# Editing a minibinder against a Runella lipocalin-like protein

The target is a lipocalin-like domain-containing protein from Runella: MKKLLAQGVVTLLTLLAINHALSAQSIVGAWKRTAIITNYSDGKTTDDMAELTKAMPCTADIVYVFEANGNLSMRVPKGCPIPTVLSTWKLNGSTLTTSMKDLTNTDQVSISGNTMTTTHAYSPQDKYVPKGAKSMKIIYKKD

The starting binder has 64 residues: MKKFTKEELREFLKKMKKEKGYFLPIFVDPDDPEDIDSLEEFYKEYAEKFPDVTLEKFLQLLRV

Predicted starting complex, target first:
Amino acid sequence: MKKLLAQGVVTLLTLLAINHALSAQSIVGAWKRTAIITNYSDGKTTDDMAELTKAMPCTADIVYVFEANGNLSMRVPKGCPIPTVLSTWKLNGSTLTTSMKDLTNTDQVSISGNTMTTTHAYSPQDKYVPKGAKSMKIIYKKD
Amino acid sequence: MKKFTKEELREFLKKMKKEKGYFLPIFVDPDDPEDIDSLEEFYKEYAEKFPDVTLEKFLQLLRV
């Protein structure tokens, strides 16, 4: 009985550890944003990536690099007027935390194949939210 | 149609940071002059095409 229980627990813990490592590995790499979707309480949605690329085509070529060491950086095309800063990321289960100095953001993340989706559900404590916005998500494609 | 100045952009970000309901994009540091200069240039180009954009909506474009 003790042998079988110990074997079962080790097997389960090993499977959980493998899945956790594979999740962390799958976010590591280079990504391009393809959609910025806001869902509103009235049921409407917008995709601001289409408007952004119409105004500034270079924004479609920005690459967001999630490094294994926890650094998050941007590769911005020359002449593209987008702020380029370094931040950090940490993934705990499906919760992605990004930080720059004392600024922190938290999103839910889902990765399926070469697609990553980050989601922020707005709460009553969230300030400076676009009027009527319920949630937003960013869809990335692996570069 | 109001176009926000560089100082108004900077003060808006500082107010958001101070008020702790913060969900703002990580890639802009309101205390870094180079970040604010880049943000102003980005805003000017975007607002030329979308002059009615609110700051909340505009800043969502920078989220990760």

The binder's first helix leans on target Tyr128, and the following loop crosses the strands around target Leu103. Its second helix covers a nonpolar patch including target Leu52, Met56 and Pro81 to Pro83, while its third helix and tail reach target Arg33, Asp48 and Asp107.

All structures and binding effects here are computed, not measured. Each trial edits the best design so far, called the baseline.

## Trial 1: Glu56Pro

Binder Glu56, in the third helix, rests against target Tyr128, Val129 and Pro130. The edit outperforms the start in silico and is carried forward. Proline keeps all three contacts, so the benefit may come from stiffening the backbone near the helix's beginning.

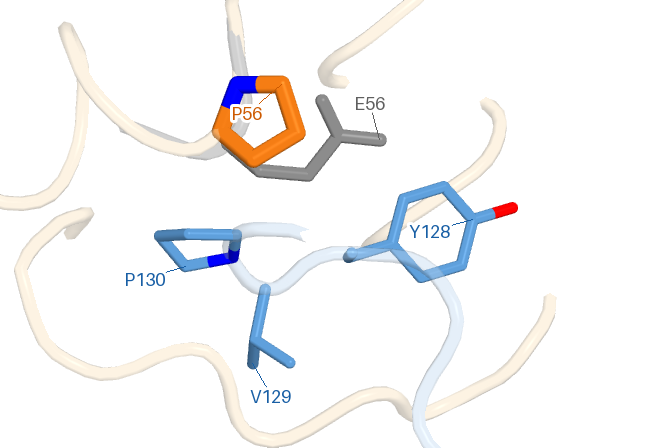
Glu56Pro, with the old side chain gray, the new one orange, and target Tyr128, Val129 and Pro130 blue. Each close-up shows one of several predicted models, with close polar atoms joined by dashes; only those that persist from model to model count as bonds in the text.

## Trial 2: Lys57Tyr

Next door, binder Lys57 forms a salt bridge with target Asp48. Predicted binding is much weaker with tyrosine. It hydrogen-bonds to Asp48, but a neutral hydroxyl probably cannot replace the charge pairing.

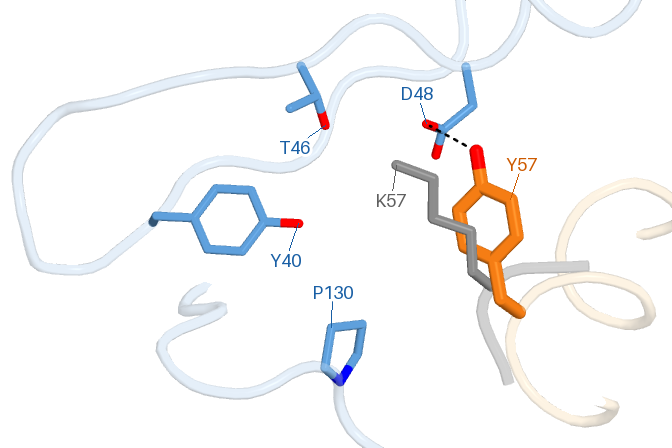
Lys57Tyr beside target Tyr40, Thr46 and Asp48.

## Trial 3: Phe27Tyr + Phe50Pro + Leu61Met + Val64Ala

Binder Phe27 touches target Val85, Phe50 target Glu51 and Ala55, Leu61 target Arg33, Asp48 and Leu52, and Val64 target Tyr64. The set underperforms badly in silico. The complex cannot be modelled reliably, so contacts cannot identify a cause.

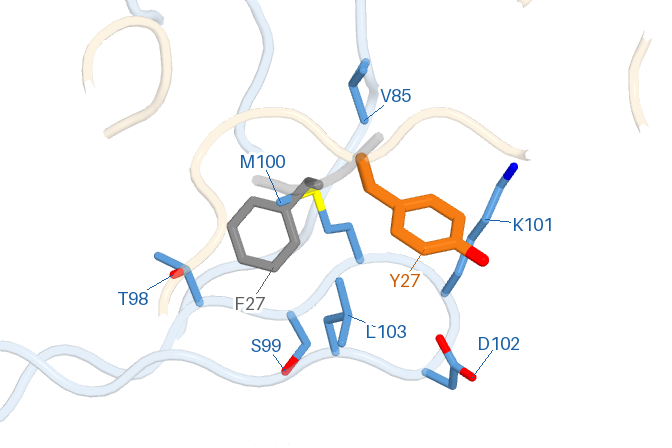
Phe27Tyr near target Val85 and Met100.

## Trial 4: Leu24Phe + Tyr46Gln + Lys57Arg + Gln60Asp

Binder Leu24 has no stable partner, Tyr46 covers target Leu52 and Ala55, and Lys57 pairs with target Asp48. Gln60 hydrogen-bonds to target Thr38 and Tyr122 and touches Pro130 and Met136.

The combination is computed to be strongly unfavorable. The binder shifts, and although Arg57 keeps the salt bridge, Gln46 trades packing for a hydrogen bond and Asp60 retains only target Tyr122. Those losses plausibly contribute.

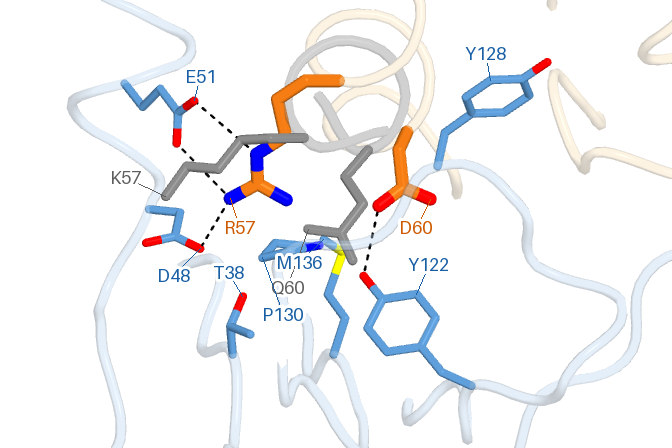
Lys57Arg + Gln60Asp among target Thr38, Asp48, Glu51 and Tyr122.

## Trial 5: Lys17Tyr + Ile26Val + Phe27Val

Binder Lys17, in the first helix, touches target Leu103. In the loop, Ile26 has no consistent contact and Phe27 meets target Val85. Predicted binding is about unchanged, so the baseline stands. Tyr17 adds target Met100 and Val27 moves to target Met74, perhaps an even exchange of nonpolar contacts.

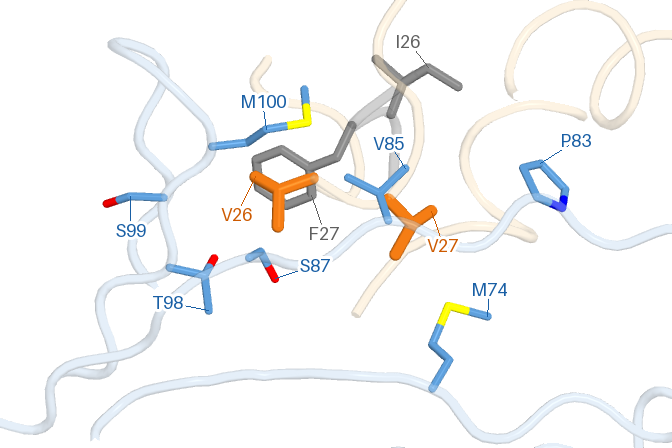
Ile26Val + Phe27Val near target Met74, Val85 and Met100.

## Trial 6: Glu19Thr + Phe27Met + Val64Ala

Binder Glu19 pairs with target Lys127 and hydrogen-bonds to Tyr128, while Phe27 and Val64 touch target Val85 and Tyr64, respectively. This variant underperforms in silico. Ala64 keeps its partner and Met27 only grazes the target. Thr19 loses both polar interactions, one likely cost.

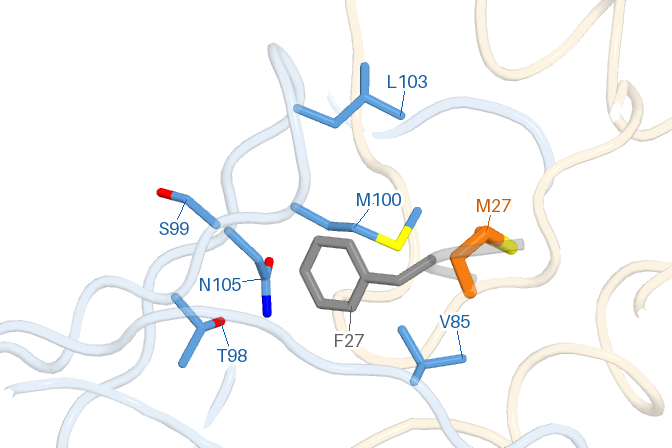
Phe27Met beside target Val85 and Met100.

## Trial 7: Glu45Arg + Lys49Tyr + Arg63Val

In the binder's second helix, Glu45 touches target Met56 and Lys49 target Ala55. In its tail, Arg63 pairs with target Asp107 and hydrogen-bonds to His120. Predicted binding is weaker. Arg45 and Tyr49 add packing, but Val63 cannot make either polar side-chain interaction, which may outweigh that gain.

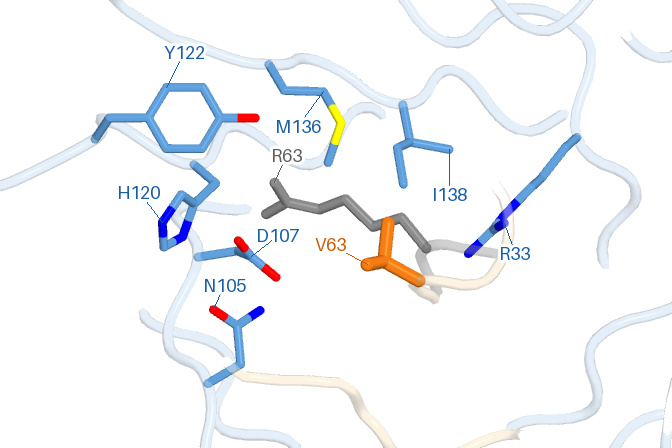
Arg63Val among target Arg33, Asp107, His120 and Met136.

## Trial 8: Glu19Asp + Phe23Asn + Phe27Val

Binder Glu19 engages target Lys127 and Tyr128, Phe23 now lacks a stable partner, and Phe27 touches target Val85. The edits are computed to be favorable and join the baseline.

Asp19 preserves the salt bridge and hydrogen bond, while Asn23 and Val27 merely brush the target. Binder Phe42 and Tyr46 gain contacts, so shedding two underused rings may let the second helix settle more closely.

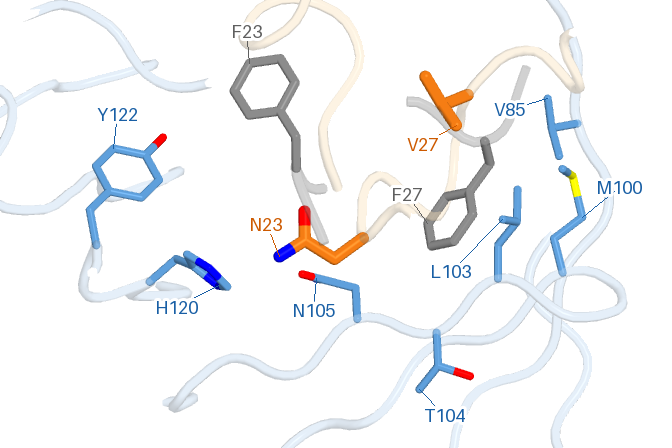
Phe23Asn + Phe27Val near target Val85, Asn105 and His120.

## Trial 9: Asp35Asn

Binder Asp35, in the second helix, makes no lasting target contact. The edit is roughly neutral in silico and is not kept. Asn35 hydrogen-bonds to the backbone of target Thr84, but losses elsewhere may cancel this.

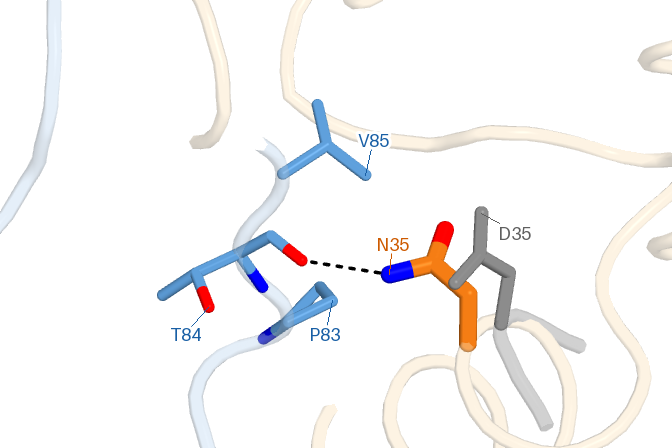
Asp35Asn beside target Pro83, Thr84 and Val85.

## Trial 10: Phe12Leu + Glu41Arg + Phe42Leu

Binder Phe12 touches target Tyr128, Glu41 touches target Pro81, and Phe42 spans target Leu52, Met56 and Pro81 to Pro83. Predicted binding is far weaker. Leu12 keeps its contact, Arg41 disengages, and Leu42 reaches only the two prolines. Leucine may be too small to span the patch.

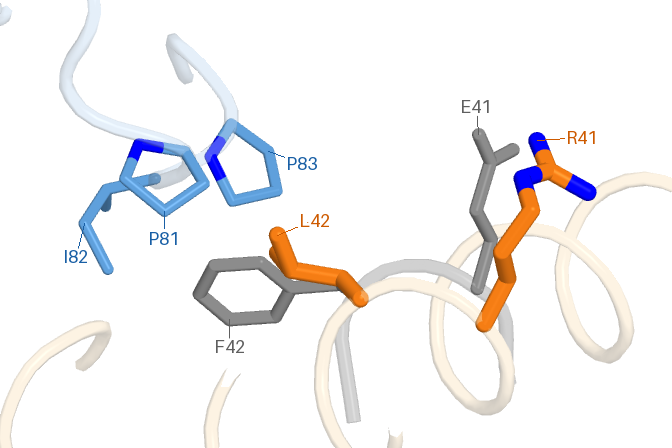
Glu41Arg + Phe42Leu near target Pro81 to Pro83, with the old binder overlaid on the new pose.

## Trial 11: Lys15Arg + Gly21Ser + Tyr22Ser + Ile26Val

Binder Lys15 contacts target Tyr128. In the loop, Gly21 grazes target Leu103, Tyr22 rests on it, and Ile26 skims target Val85 and Ser87. Together the edits outperform the baseline in silico and are adopted.

Arg15 stays on target Tyr128, Ser21 hydrogen-bonds to target Asp126, and Ser22 bonds to target His120 and, through its backbone, Asp126. Val26 settles against target Thr98 and Leu103 to Asn105. The loop appears to fit better, though no single edit can be credited.

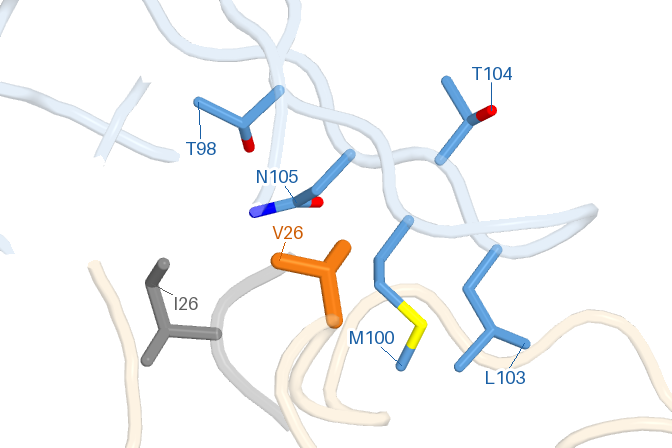
Ile26Val beside target Thr98, Leu103 and Asn105, with the old binder overlaid on the new pose.

## Trial 12: Leu39Trp

Binder Leu39, in the second helix, lightly touches target Pro83. Tryptophan is computed to be highly unfavorable. It sits more fully against Pro83, but the first helix loses contacts with target Tyr128 and Asp102. The bulky ring may disturb how the helices sit together.

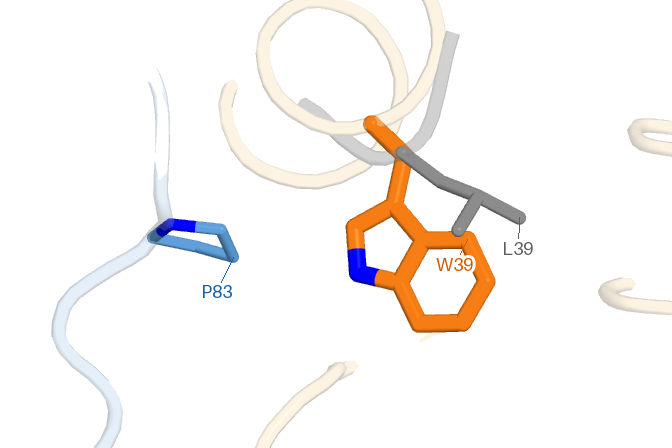
Leu39Trp beside target Pro83.

## Trial 13: Ser22Gly + Val28Ser + Leu39Met + Phe42Leu

Binder Ser22 bonds to target His120 and Asp126, Val28 and Leu39 border target Pro83, and Phe42 spans the nonpolar patch. The variant underperforms by a wide margin in silico. Gly22 loses target His120, Ser28 and Met39 leave Pro83, and Leu42 holds only target Pro81 and Ile82. Several losses probably add up.

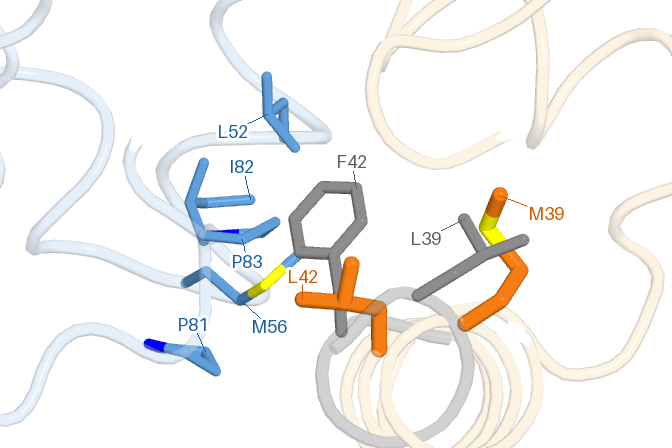
Leu39Met + Phe42Leu near target Leu52, Met56 and Pro81 to Pro83.

## Trial 14: Ser21Pro + Val28Phe + Glu45Ala + Lys49Asn

Binder Ser21 bonds to target Asp126. Val28 touches target Pro83, Glu45 target Met56 and Pro81, and Lys49 target Ala55. Predicted binding is much weaker. Phe28 and Asn49 keep their partners, but Pro21 loses the hydrogen bond and Ala45 hardly reaches the target. Proline may also distort the loop.

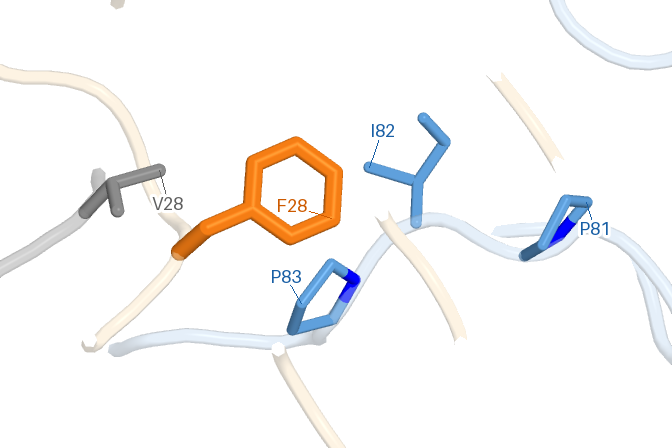
Val28Phe beside target Pro81 to Pro83.

## Trial 15: Phe12Tyr

Binder Phe12 lies against target Tyr128. The edit makes little difference in silico, and the baseline stays. Tyrosine keeps that contact, and its hydroxyl apparently adds nothing.

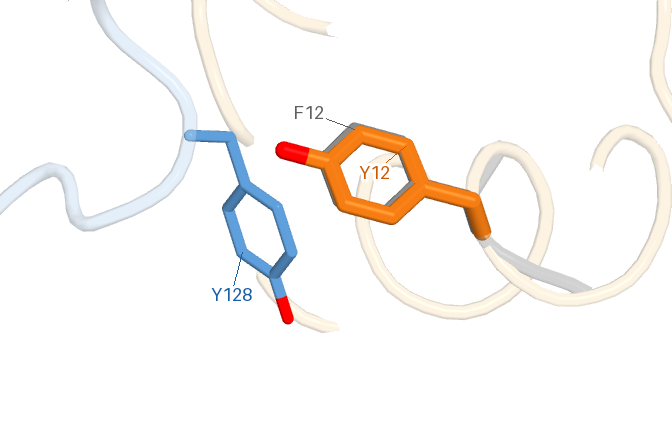
Phe12Tyr beside target Tyr128.

## Trial 16: Leu13Ala + Lys17Tyr + Leu24Ala

Binder Leu13 has no regular target partner, Lys17 pairs with target Asp102, and Leu24 brushes target Leu103. The set is computed to be unfavorable. Tyr17 and the Ala24 backbone form hydrogen bonds, but Asp19 and Ser21 lose theirs to target Tyr128 and Asp126. Trimming two leucines may loosen the binder's own packing.

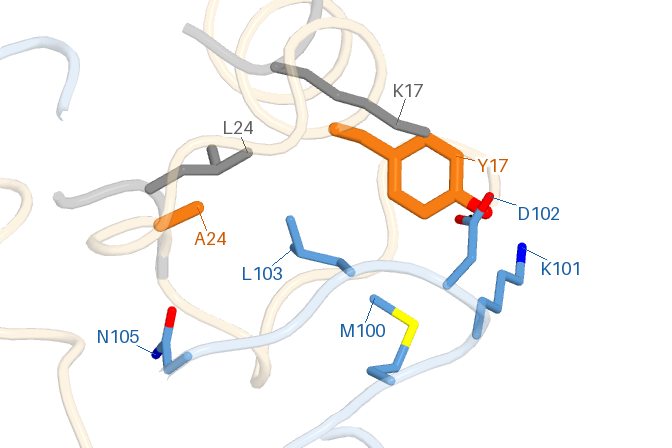
Lys17Tyr + Leu24Ala near target Asp102, Leu103 and Asn105.

## Trial 17: Lys17Tyr + Asp35Asn + Phe50His

Binder Lys17 pairs with target Asp102, Asp35 skims target Val85 and Met100, and Phe50 touches target Glu51 and Ala55. Predicted binding holds about level, so nothing is carried forward. Tyr17 hydrogen-bonds to target Asp102 and His50 to target Glu51, while Asn35 meets Val85. These may offset the lost salt bridge and packing.

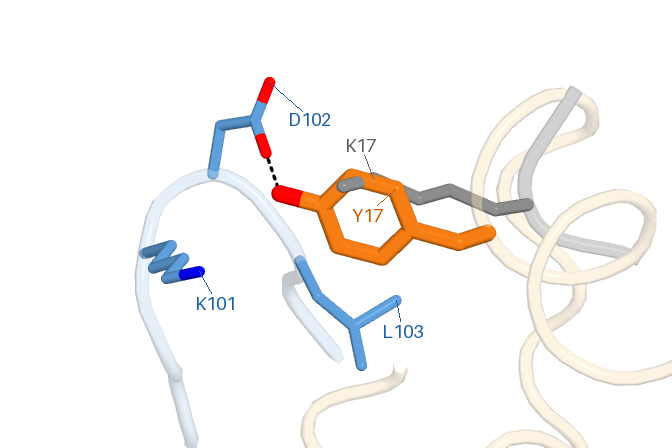
Lys17Tyr beside target Lys101, Asp102 and Leu103.

## Trial 18: Ser22Gln + Val27Phe + Glu40Tyr + Leu61Phe

Binder Ser22 bonds to target His120 and Asp126, Val27 touches target Val85, Glu40 lacks a stable partner, and Leu61 meets target Arg33 and Leu52. The variant underperforms in silico. Gln22, Phe27 and Phe61 find new partners, yet the second helix loses packing. Added bulk may ease it off the nonpolar patch.

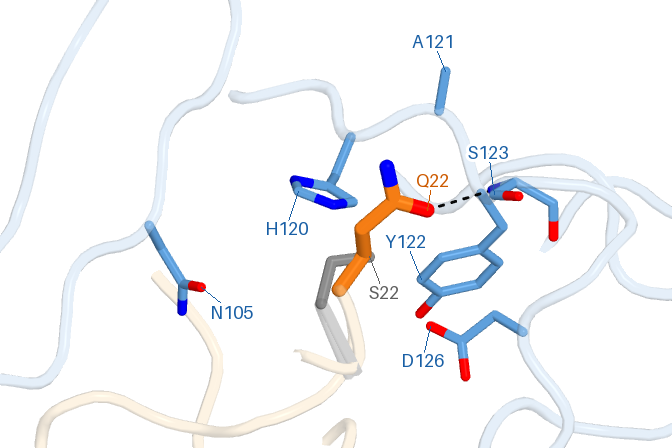
Ser22Gln among target His120, Tyr122, Ser123 and Asp126.

## Trial 19: Ser22Asn + Phe42Leu + Tyr46Phe + Lys49Glu

Binder Ser22 bonds to target His120 and Asp126, Phe42 and Tyr46 share target Leu52 and Met56, and Lys49 touches target Ala55. Predicted binding is far weaker. No dependable arrangement of the complex emerges, leaving the cause unresolved.

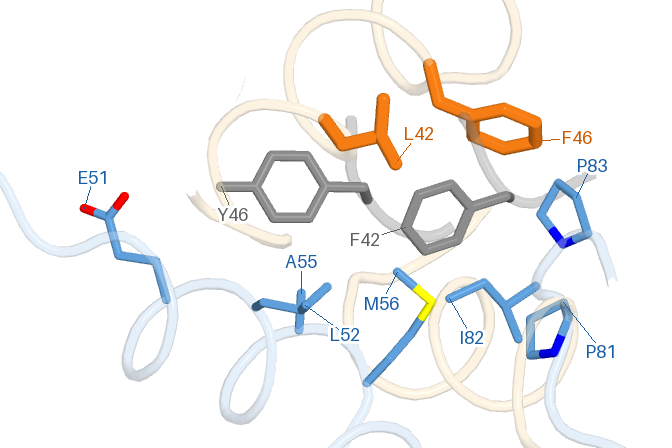
Phe42Leu + Tyr46Phe near target Leu52, Ala55 and Met56, with the variant overlaid on the baseline's pose.

## The final design

The best design comes from trial 11: MKKFTKEELREFLKRMKKDKSSNLPVVVDPDDPEDIDSLEEFYKEYAEKFPDVTLPKFLQLLRV

It carries Lys15Arg + Glu19Asp + Gly21Ser + Tyr22Ser + Phe23Asn + Ile26Val + Phe27Val + Glu56Pro. It far outperforms the start in silico, and its interface is predicted with confidence.

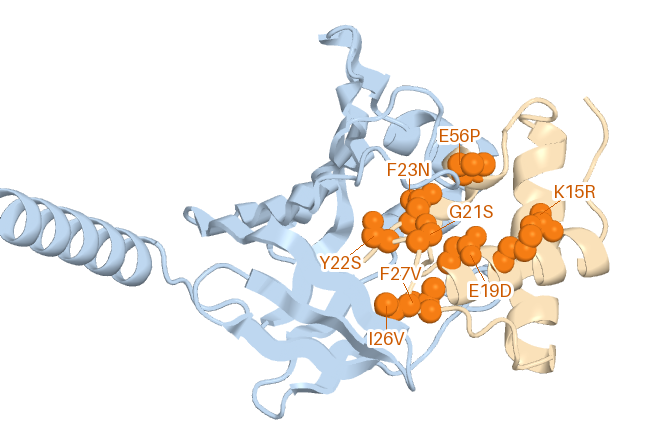
The final complex, with the target pale blue, the binder pale orange and the changed side chains as orange spheres.

## What this target wants

In the binder's third helix and tail, the predictions favor proline at 56 and lysine at 57, facing target Asp48, both supported by single edits. Grouped edits suggest keeping Gln60 for target Thr38 and Tyr122, and Arg63 for target Asp107.

In the second helix, they favor aromatic Phe42 and Tyr46 over the nonpolar patch. Every variant with Leu42 strongly underperforms in silico, although that edit is never tested alone.

In the first helix and loop, they favor packing around target Tyr128, an acid at 19, small polar residues at 21 to 23 for target His120, Tyr122 and Asp126, and valines at 26 and 27. These preferences come from combinations, and binder positions 12, 17 and 35 tolerate some variation.

The predictions argue against tryptophan at binder position 39, removing the charge at 57 or probably 63, and adding local contacts at the expense of packing elsewhere.